# Side-chain edits at a nanobody interface with a DUF3168 protein

Target, a bacterial DUF3168 domain-containing protein: MATRQQIRASIRTLIAGFFTSAFDYRPGQLFDDELPCASTYFESGESQRDFDDDAETTAQLAIEILARTSGTPDTELDALARQVEQAIRADNTLGGLVDQVVRTGFQYDRDPESLDASLTLYFKVQYTDED

Starting binder, a nanobody (VHH): DVQLVESGGGVVQPGGSLRLSCVASGYTSSINAMGWYRQAPGKEREKVAHIIQSGTAYYADSAKGRFTISRDESKNTVYLQMNSLRPEDTAAYYCRANDFLTGREYWGQGTLVTVSS

Predicted structure:
């Protein structure tokens, strides 16, 4: 059984060693001192309940990687993403907190006027929900 | 809380070398990055280098090729090896640590580096 807060915290703990900073969703401007960073947040979820009050939830979770690049943004972002994906694959139940975490997609966001670029990794998380 | 204590500052001639140390103590298990900043009189504090828990190091342009950041295997001590020192490297050098659970940053009290004839 798990809450959304517990799942986010477990993922941050798993990946924080690859980044200068690790956050939940954080609006606002990032500073050079925080990069490379990762933000972990839920996008959406769908639950089914029965008479037990517990829900089986399937949710979409994002890990957004932001880096200041040196002109090869995809290569630099891919190296960080590989570390995240390997860590999650090695512990795809988050120590038994969830039933599974599976990578389902990705999205790059590049600004040609900036060395800052991002790669968001999307995951499906299936768990017994206590929220 | 985390406490940071710097050492290794001093007076050195141009072209000389110094090694700064920063020891972290307290609740250090969620520290994911440590590094060095410096501030010369009348100037803004600027990053020199930092190292993240995975071992990747990042340097300011002014430090590349001359300074090396490294970490003790315990991961509670960070070093800055400064070679080919120049008068413009004269500053107070501060250790910084980032905590990924709280989002807090911690600073040491600084160690003075003076490069002069």
């Amino acid at each position: 059984m798990a809450t959304r807060q517990q799942i986010r915290a477990s993922i941050r703990t798993l990946i924080a060693g690859f980044f200068t900073s690790a956050f939940d969703y954080r609006p606002g401007q990032l500073f050079d001192d925080e990069l490379p960073c990762a933000s972990t947040y839920f996008e959406s979820g769908e639950s089914q309940r029965d008479f037990d009050d517990d829900a089986e939830t399937t949710a979409q979770l994002a890990i957004e990687i932001l880096a200041r690049t040196s002109g090869t943004p995809d290569t630099e972002l891919d190296a960080l993403a590989r570390q995240v994906e390997q860590a999650i694959r090695a512990d795809n139940t988050l120590g038994g907190l969830v039933d599974q975490v599976v990578r389902t997609g990705f999205q790059y966001d590049r600004d040609p006027e900036s060395l800052d670029a991002s790669l968001t990794l999307y995951f499906k998380v299936q768990y017994t929900d206590e929220d | 809380d985390v406490q940071l204590v710097e050492s290794g500052g001093g007076v050195v001639q141009p072209g000389g070398s110094l090694r700064l140390s920063c020891v972290a103590s307290g609740y250090t298990s969620s520290i994911n990055a440590m590094g060095w900043y410096r501030q010369a009189p009348g100037k803004e504090r600027e990053k020199v280098a930092h190292i993240i828990q995975s071992g990747t190091a990042y340097y300011a342009d002014s430090a590349k090729g001359r300074f090396t950041i490294s970490r003790d295997e315990s991961k509670n001590t960070v070093y800055l090896q400064m070679n080919s020192l120049r008068p413009e490297d004269t500053a107070a050098y501060y250790c910084r640590a980032n905590d990924f659970l709280t989002g807090r940053e911690y600073w040491g009290q600084g160690t003075l580096v003076t490069v002069s004839s």

The site comprised a target helix bearing Thr13, Ala16, Gly17 and Phe18, the following loop at Phe19 and Thr20, a strand from Ser21 to Phe23, and a partly acidic patch from Asp33 to Pro36. The binder's three variable loops, CDR1 to CDR3, gathered around the helix end and loop, while its Tyr37 and Arg96 met target Asp33. Numbering is sequential along each chain and follows no antibody scheme.

All structures and effects on binding were computational predictions, and none was measured.

## CDR3 and the flanks of the site

Round 1 introduced Y58F/F100A, and there was reason to expect weaker binding than for the starting design. Binder Tyr58 in CDR2 had rested against target Pro36, and binder Phe100 in CDR3 against target Thr13 and Ala16. The variant, lacking a hydroxyl at one position and a ring at the other, could not be placed reliably. The two effects were inseparable, and neither edit was kept.

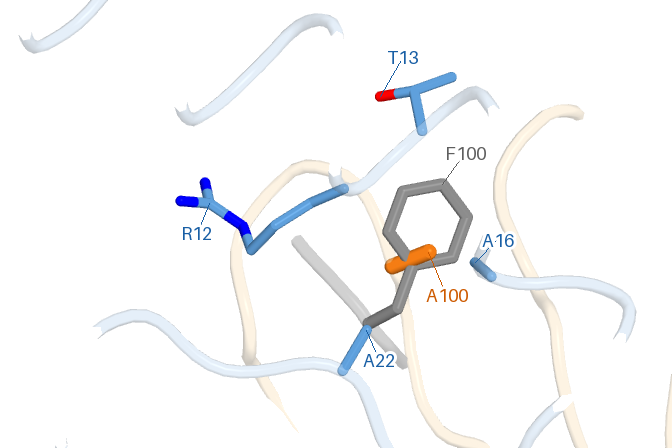
F100A is shown with the old side chain in gray, the new one in orange, and target Arg12, Thr13, Ala16 and Ala22 in blue. Only one of the repeated predictions is pictured each time, with dashes for its possible hydrogen bonds; only those that persist from model to model count as bonds in the text.

The E105K variant of round 2 was predicted to be a stronger binder and became the running best. Binder Glu105 in CDR3 had made no lasting contact, whereas lysine formed salt bridges with target Asp33 and Glu34. Binder Arg96 also gained a hydrogen bond to the Asp33 backbone. The charge reversal probably helped by placing a positive group beside the acidic patch.

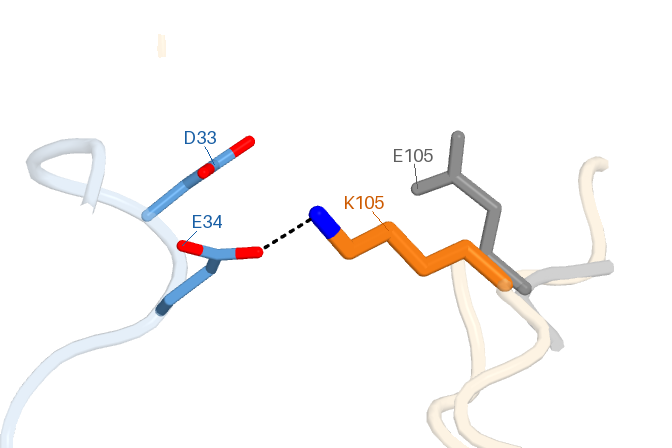
E105K is shown with target Asp33 and Glu34.

With F100L in place in round 3, predicted binding was far weaker than for the running best, and the edit was dropped. No dependable binding orientation emerged. Leucine is still hydrophobic, so the helix surface at target Thr13 and Ala16 may favor the breadth of a flat ring.

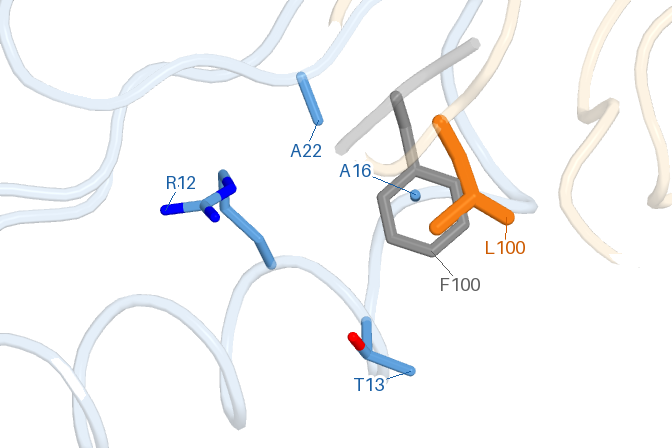
F100L is shown with target Arg12, Thr13, Ala16 and Ala22.

## The helix end and adjoining loop

In round 4, N32I was expected to weaken binding and was not retained. In the running best, Asn32 of CDR1 lay against target Ala16 and hydrogen-bonded to the backbone of Ala16, Phe19 and Thr20. Isoleucine touched target Ala16, Thr20 and Ser21, but its nonpolar contact apparently did not compensate for the lost bonds.

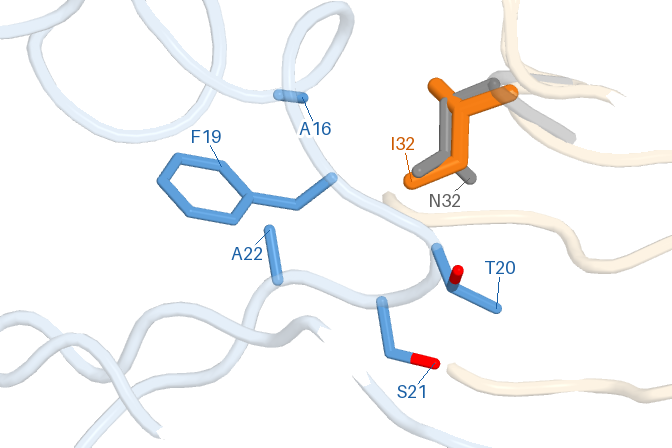
N32I is shown with target Ala16 and Phe19 through Ala22.

Round 5 gave the N32T/F100L variant, modelled as a far weaker binder than the running best and discarded. Its placement was uncertain. Threonine may be too short to reproduce asparagine's bonds to the target backbone, but F100L alone had already caused a large drop, so the effect of N32T remained unknown.

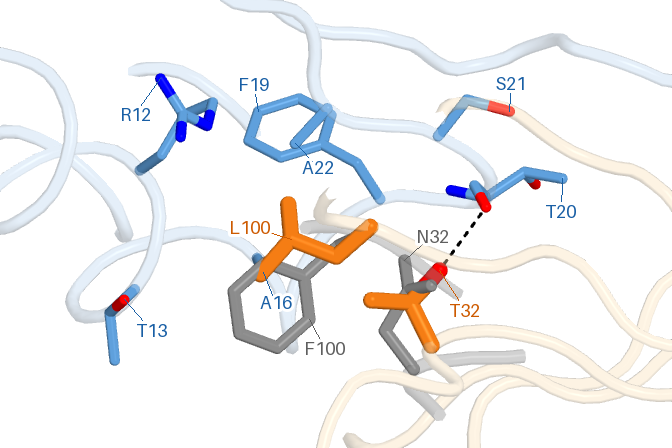
N32T/F100L is shown with target Arg12, Thr13, Ala16 and Phe19 through Ala22.

With I52M in round 6, computed binding was far weaker than for the running best, which stood. Binder Ile52 in CDR2 had nestled against target Phe18, Phe19 and Thr20. The variant had no reliable orientation, possibly because the longer, more flexible methionine fitted poorly against this stretch.

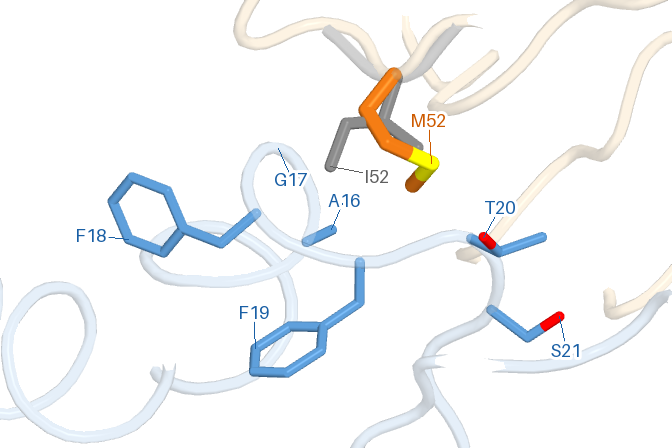
I52M, laid onto the earlier design's pose, is shown with target Ala16 through Ser21.

In round 7, there was reason to expect that N32Q made binding far weaker, and it was rejected. The model could not settle on a complex. Glutamine retains the amide but adds a methylene group, which suggested that bonding to the target backbone depended on reach as well as polarity.

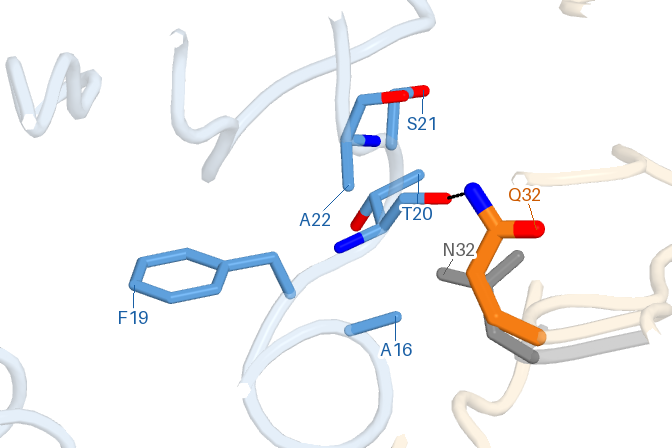
N32Q is shown with target Ala16 and Phe19 through Ala22.

## CDR3 beside the target strand

The L101Y/G103E variant of round 8 was predicted to be a stronger binder than the running best, and both edits were carried forward with E105K. Binder Tyr101, like the leucine before it, only grazed target Arg12. Binder Gly103 had lacked a stable partner, whereas glutamate lay against target Phe23 and hydrogen-bonded to the Asp24 backbone. These new contacts offered a plausible explanation, although neither edit was tested alone.

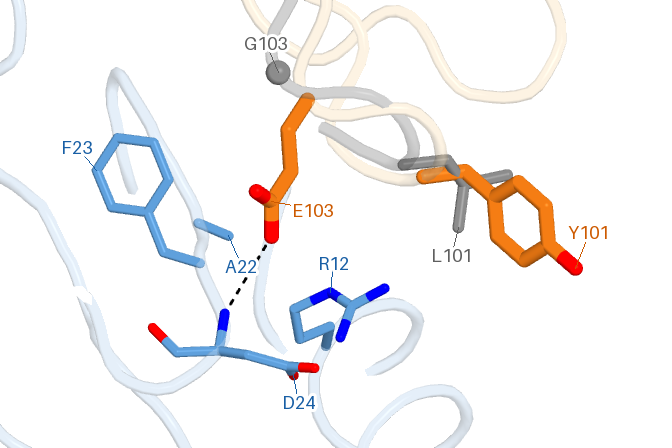
L101Y/G103E is shown with target Arg12, Ala22, Phe23 and Asp24.

## Around target Thr20 and Asp33

With H50W/Q53H in place in round 9, modelled binding was far weaker than for the running best, and the pair was dropped. In CDR2, His50 had touched and hydrogen-bonded to target Thr20, while Gln53 had met target Gly17. The variant yielded no trustworthy arrangement. Bulky tryptophan may have crowded the loop, but either edit could have contributed.

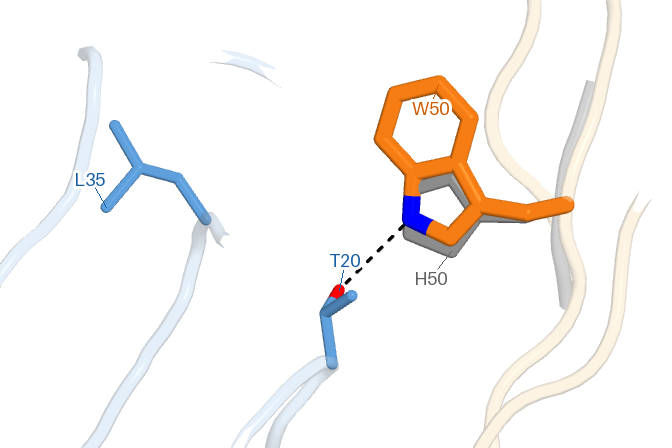
H50W is shown with target Thr20 and Leu35.

In round 10, R96Q was expected to make binding neither stronger nor weaker, and arginine stayed. Binder Arg96 in CDR3 had engaged target Asp33 through a salt bridge, a hydrogen bond to its backbone and close contact. Glutamine made no persistent contact. The contacts did not explain why this loss was tolerated.

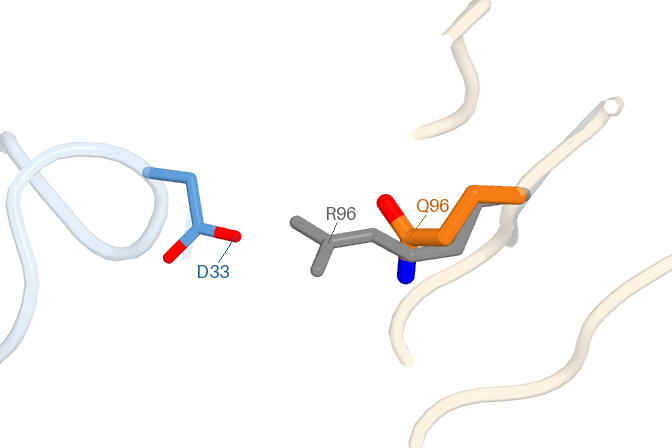
R96Q is shown with target Asp33.

The H50V variant of round 11 was computed to be a far weaker binder than the running best and was set aside. Its position on the target was unresolved. Small, nonpolar valine cannot supply histidine's hydrogen bond to target Thr20, a likely part of the cost.

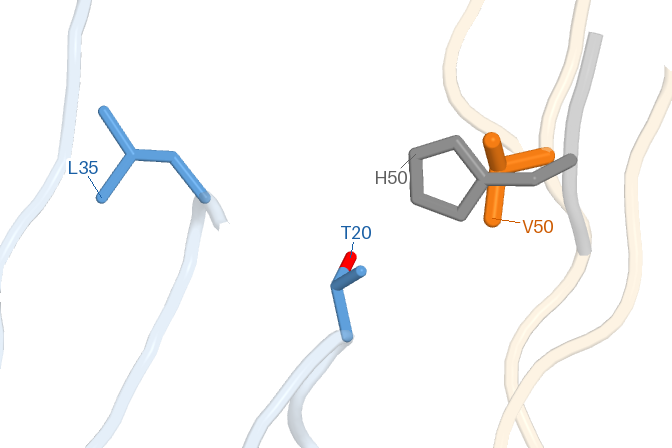
H50V is shown with target Thr20 and Leu35.

With H50Y in round 12, predicted binding was far weaker than for the running best, so histidine remained. Tyrosine offers a ring and a hydrogen-bonding group, yet no convincing complex formed. Taken with valine and the paired tryptophan edit, this suggested that target Thr20 favored histidine's particular size and bonding geometry.

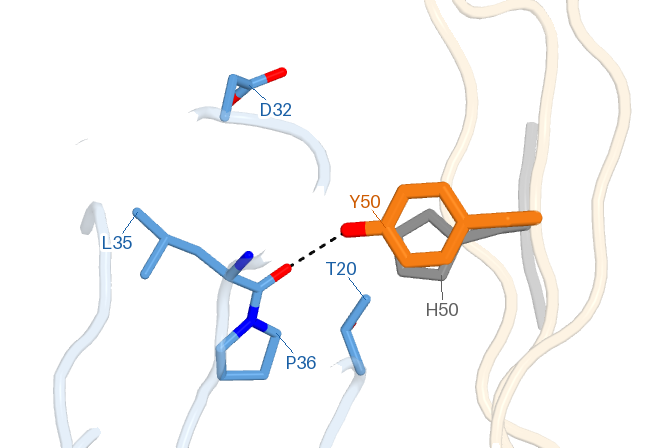
H50Y is shown with target Thr20, Asp32, Leu35 and Pro36.

## CDR2 and CDR3 along the helix and strand

In round 13, there was reason to expect weaker binding from Q53N, which was not kept. Binder residue 53 contacted target Gly17 as either glutamine or asparagine. The shorter side chain kept the same partner, leaving the decline unexplained.

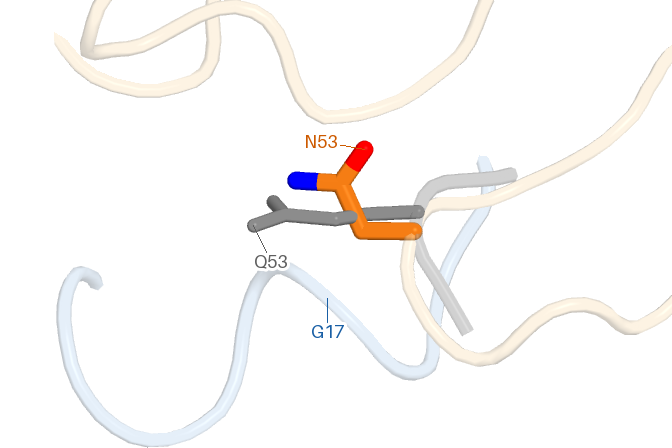
Q53N is shown with target Gly17.

Round 14 produced the F100N variant, a far weaker predicted binder than the running best, and it was discarded. Binder Phe100 by then covered target Arg12 as well as Thr13 and Ala16. With small, polar asparagine, the binder could not be positioned with confidence, again consistent with this helix face preferring a broad hydrophobic ring.

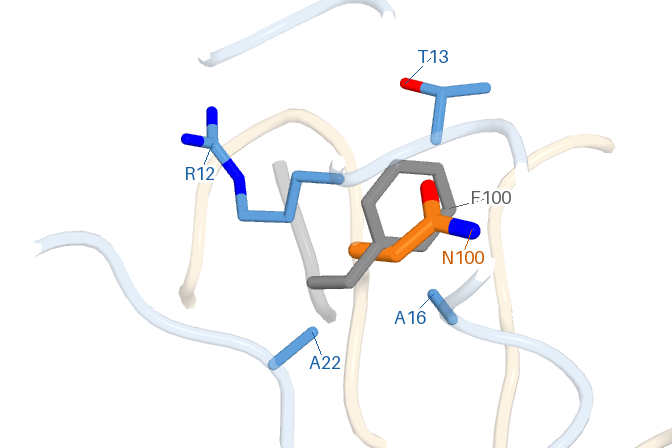
F100N is shown with target Arg12, Thr13, Ala16 and Ala22.

With E103K in place in round 15, modelled binding was weaker than for the running best, and glutamate was retained. Lysine exchanged the contacts with target Phe23 and the Asp24 backbone for a salt bridge to Asp24 and contact with Tyr25. Meanwhile, binder Tyr37 lost its close fit against target Asp33, as did binder Phe100 against target Arg12. These losses may have outweighed the new charge pair.

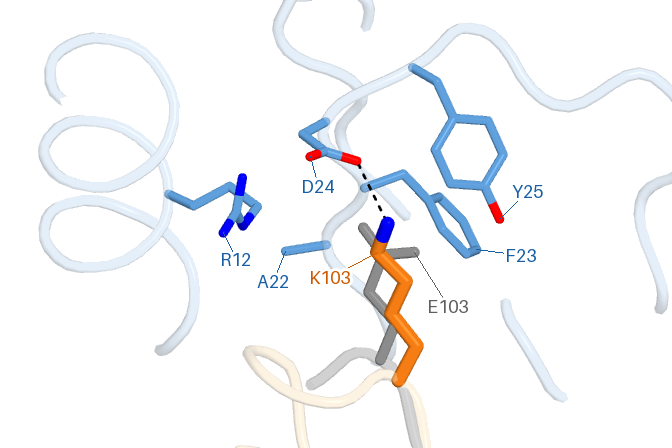
E103K is shown with target Arg12 and Ala22 through Tyr25.

In round 16, I52V was expected to strengthen binding and entered the running best. Valine, one carbon smaller, stayed against target Phe18 and Phe19 but no longer reached Thr20. The backbone of target Gly17 gained hydrogen bonds with binder Ser54 and the backbone of binder Gln53. Binder Tyr37 lost its contacts with target Asp33, and binder Glu103 its bond to target Asp24. A smaller branched residue may have let CDR2 settle closer to the helix end, in keeping with the result for the longer methionine.

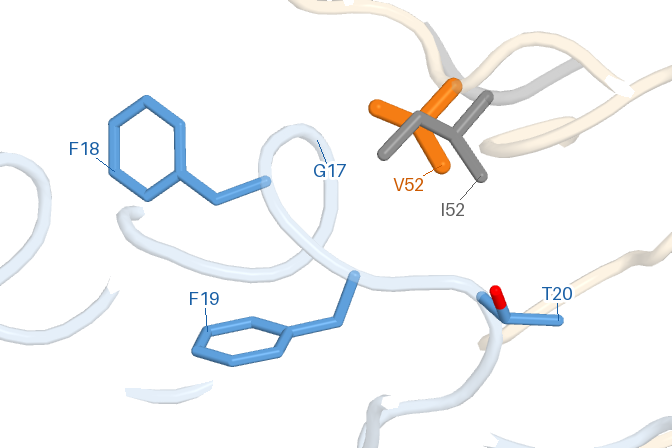
I52V is shown with target Gly17 through Thr20.

## The interface as a whole

The best design overall carried I52V/L101Y/G103E/E105K. It was predicted to bind far more strongly than the starting design, and its interface was modelled with confidence.

Its sequence was: DVQLVESGGGVVQPGGSLRLSCVASGYTSSINAMGWYRQAPGKEREKVAHIVQSGTAYYADSAKGRFTISRDESKNTVYLQMNSLRPEDTAAYYCRANDFYTERKYWGQGTLVTVSS

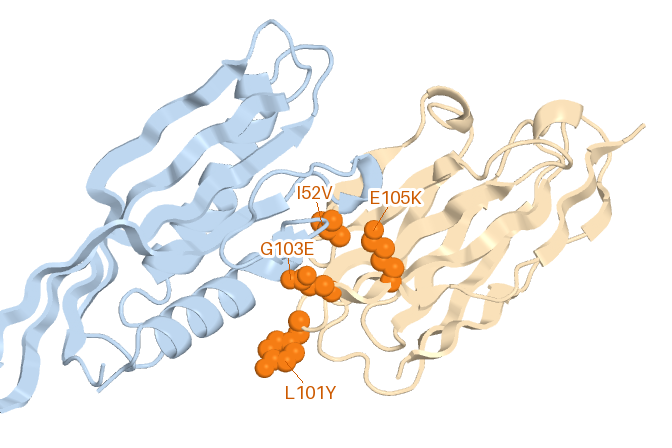
The whole final complex is shown with the target in pale blue, the binder in pale orange, and side chains that differ from the start as orange spheres.

The predictions favored a binder closely fitted to the target's helix end and loop. That meant a short amide at binder position 32 to bond with the target backbone, histidine at 50 for target Thr20, a small branched hydrophobic residue at 52 against target Phe18 and Phe19, and phenylalanine at 100 across the helix face. Glutamine was preferred to asparagine at 53. Binder Ser54 and Asn98 bonded to the backbone of target Gly17 and Thr20, respectively, but were never varied.

At the edges, the predictions favored a positive residue at binder position 105 near target Asp33, and glutamate at 103 together with tyrosine at 101. In the final complex, binder Glu103 lay against target Phe23 and formed a salt bridge with target Arg12. Salt bridges alone were an unreliable guide, since losing that of binder Arg96 changed little and gaining one through Lys103 accompanied a decline. The changes to avoid, on these predictions, were removing the ring at 100, replacing His50, altering the length or polarity of Asn32, and lengthening the side chain at 52.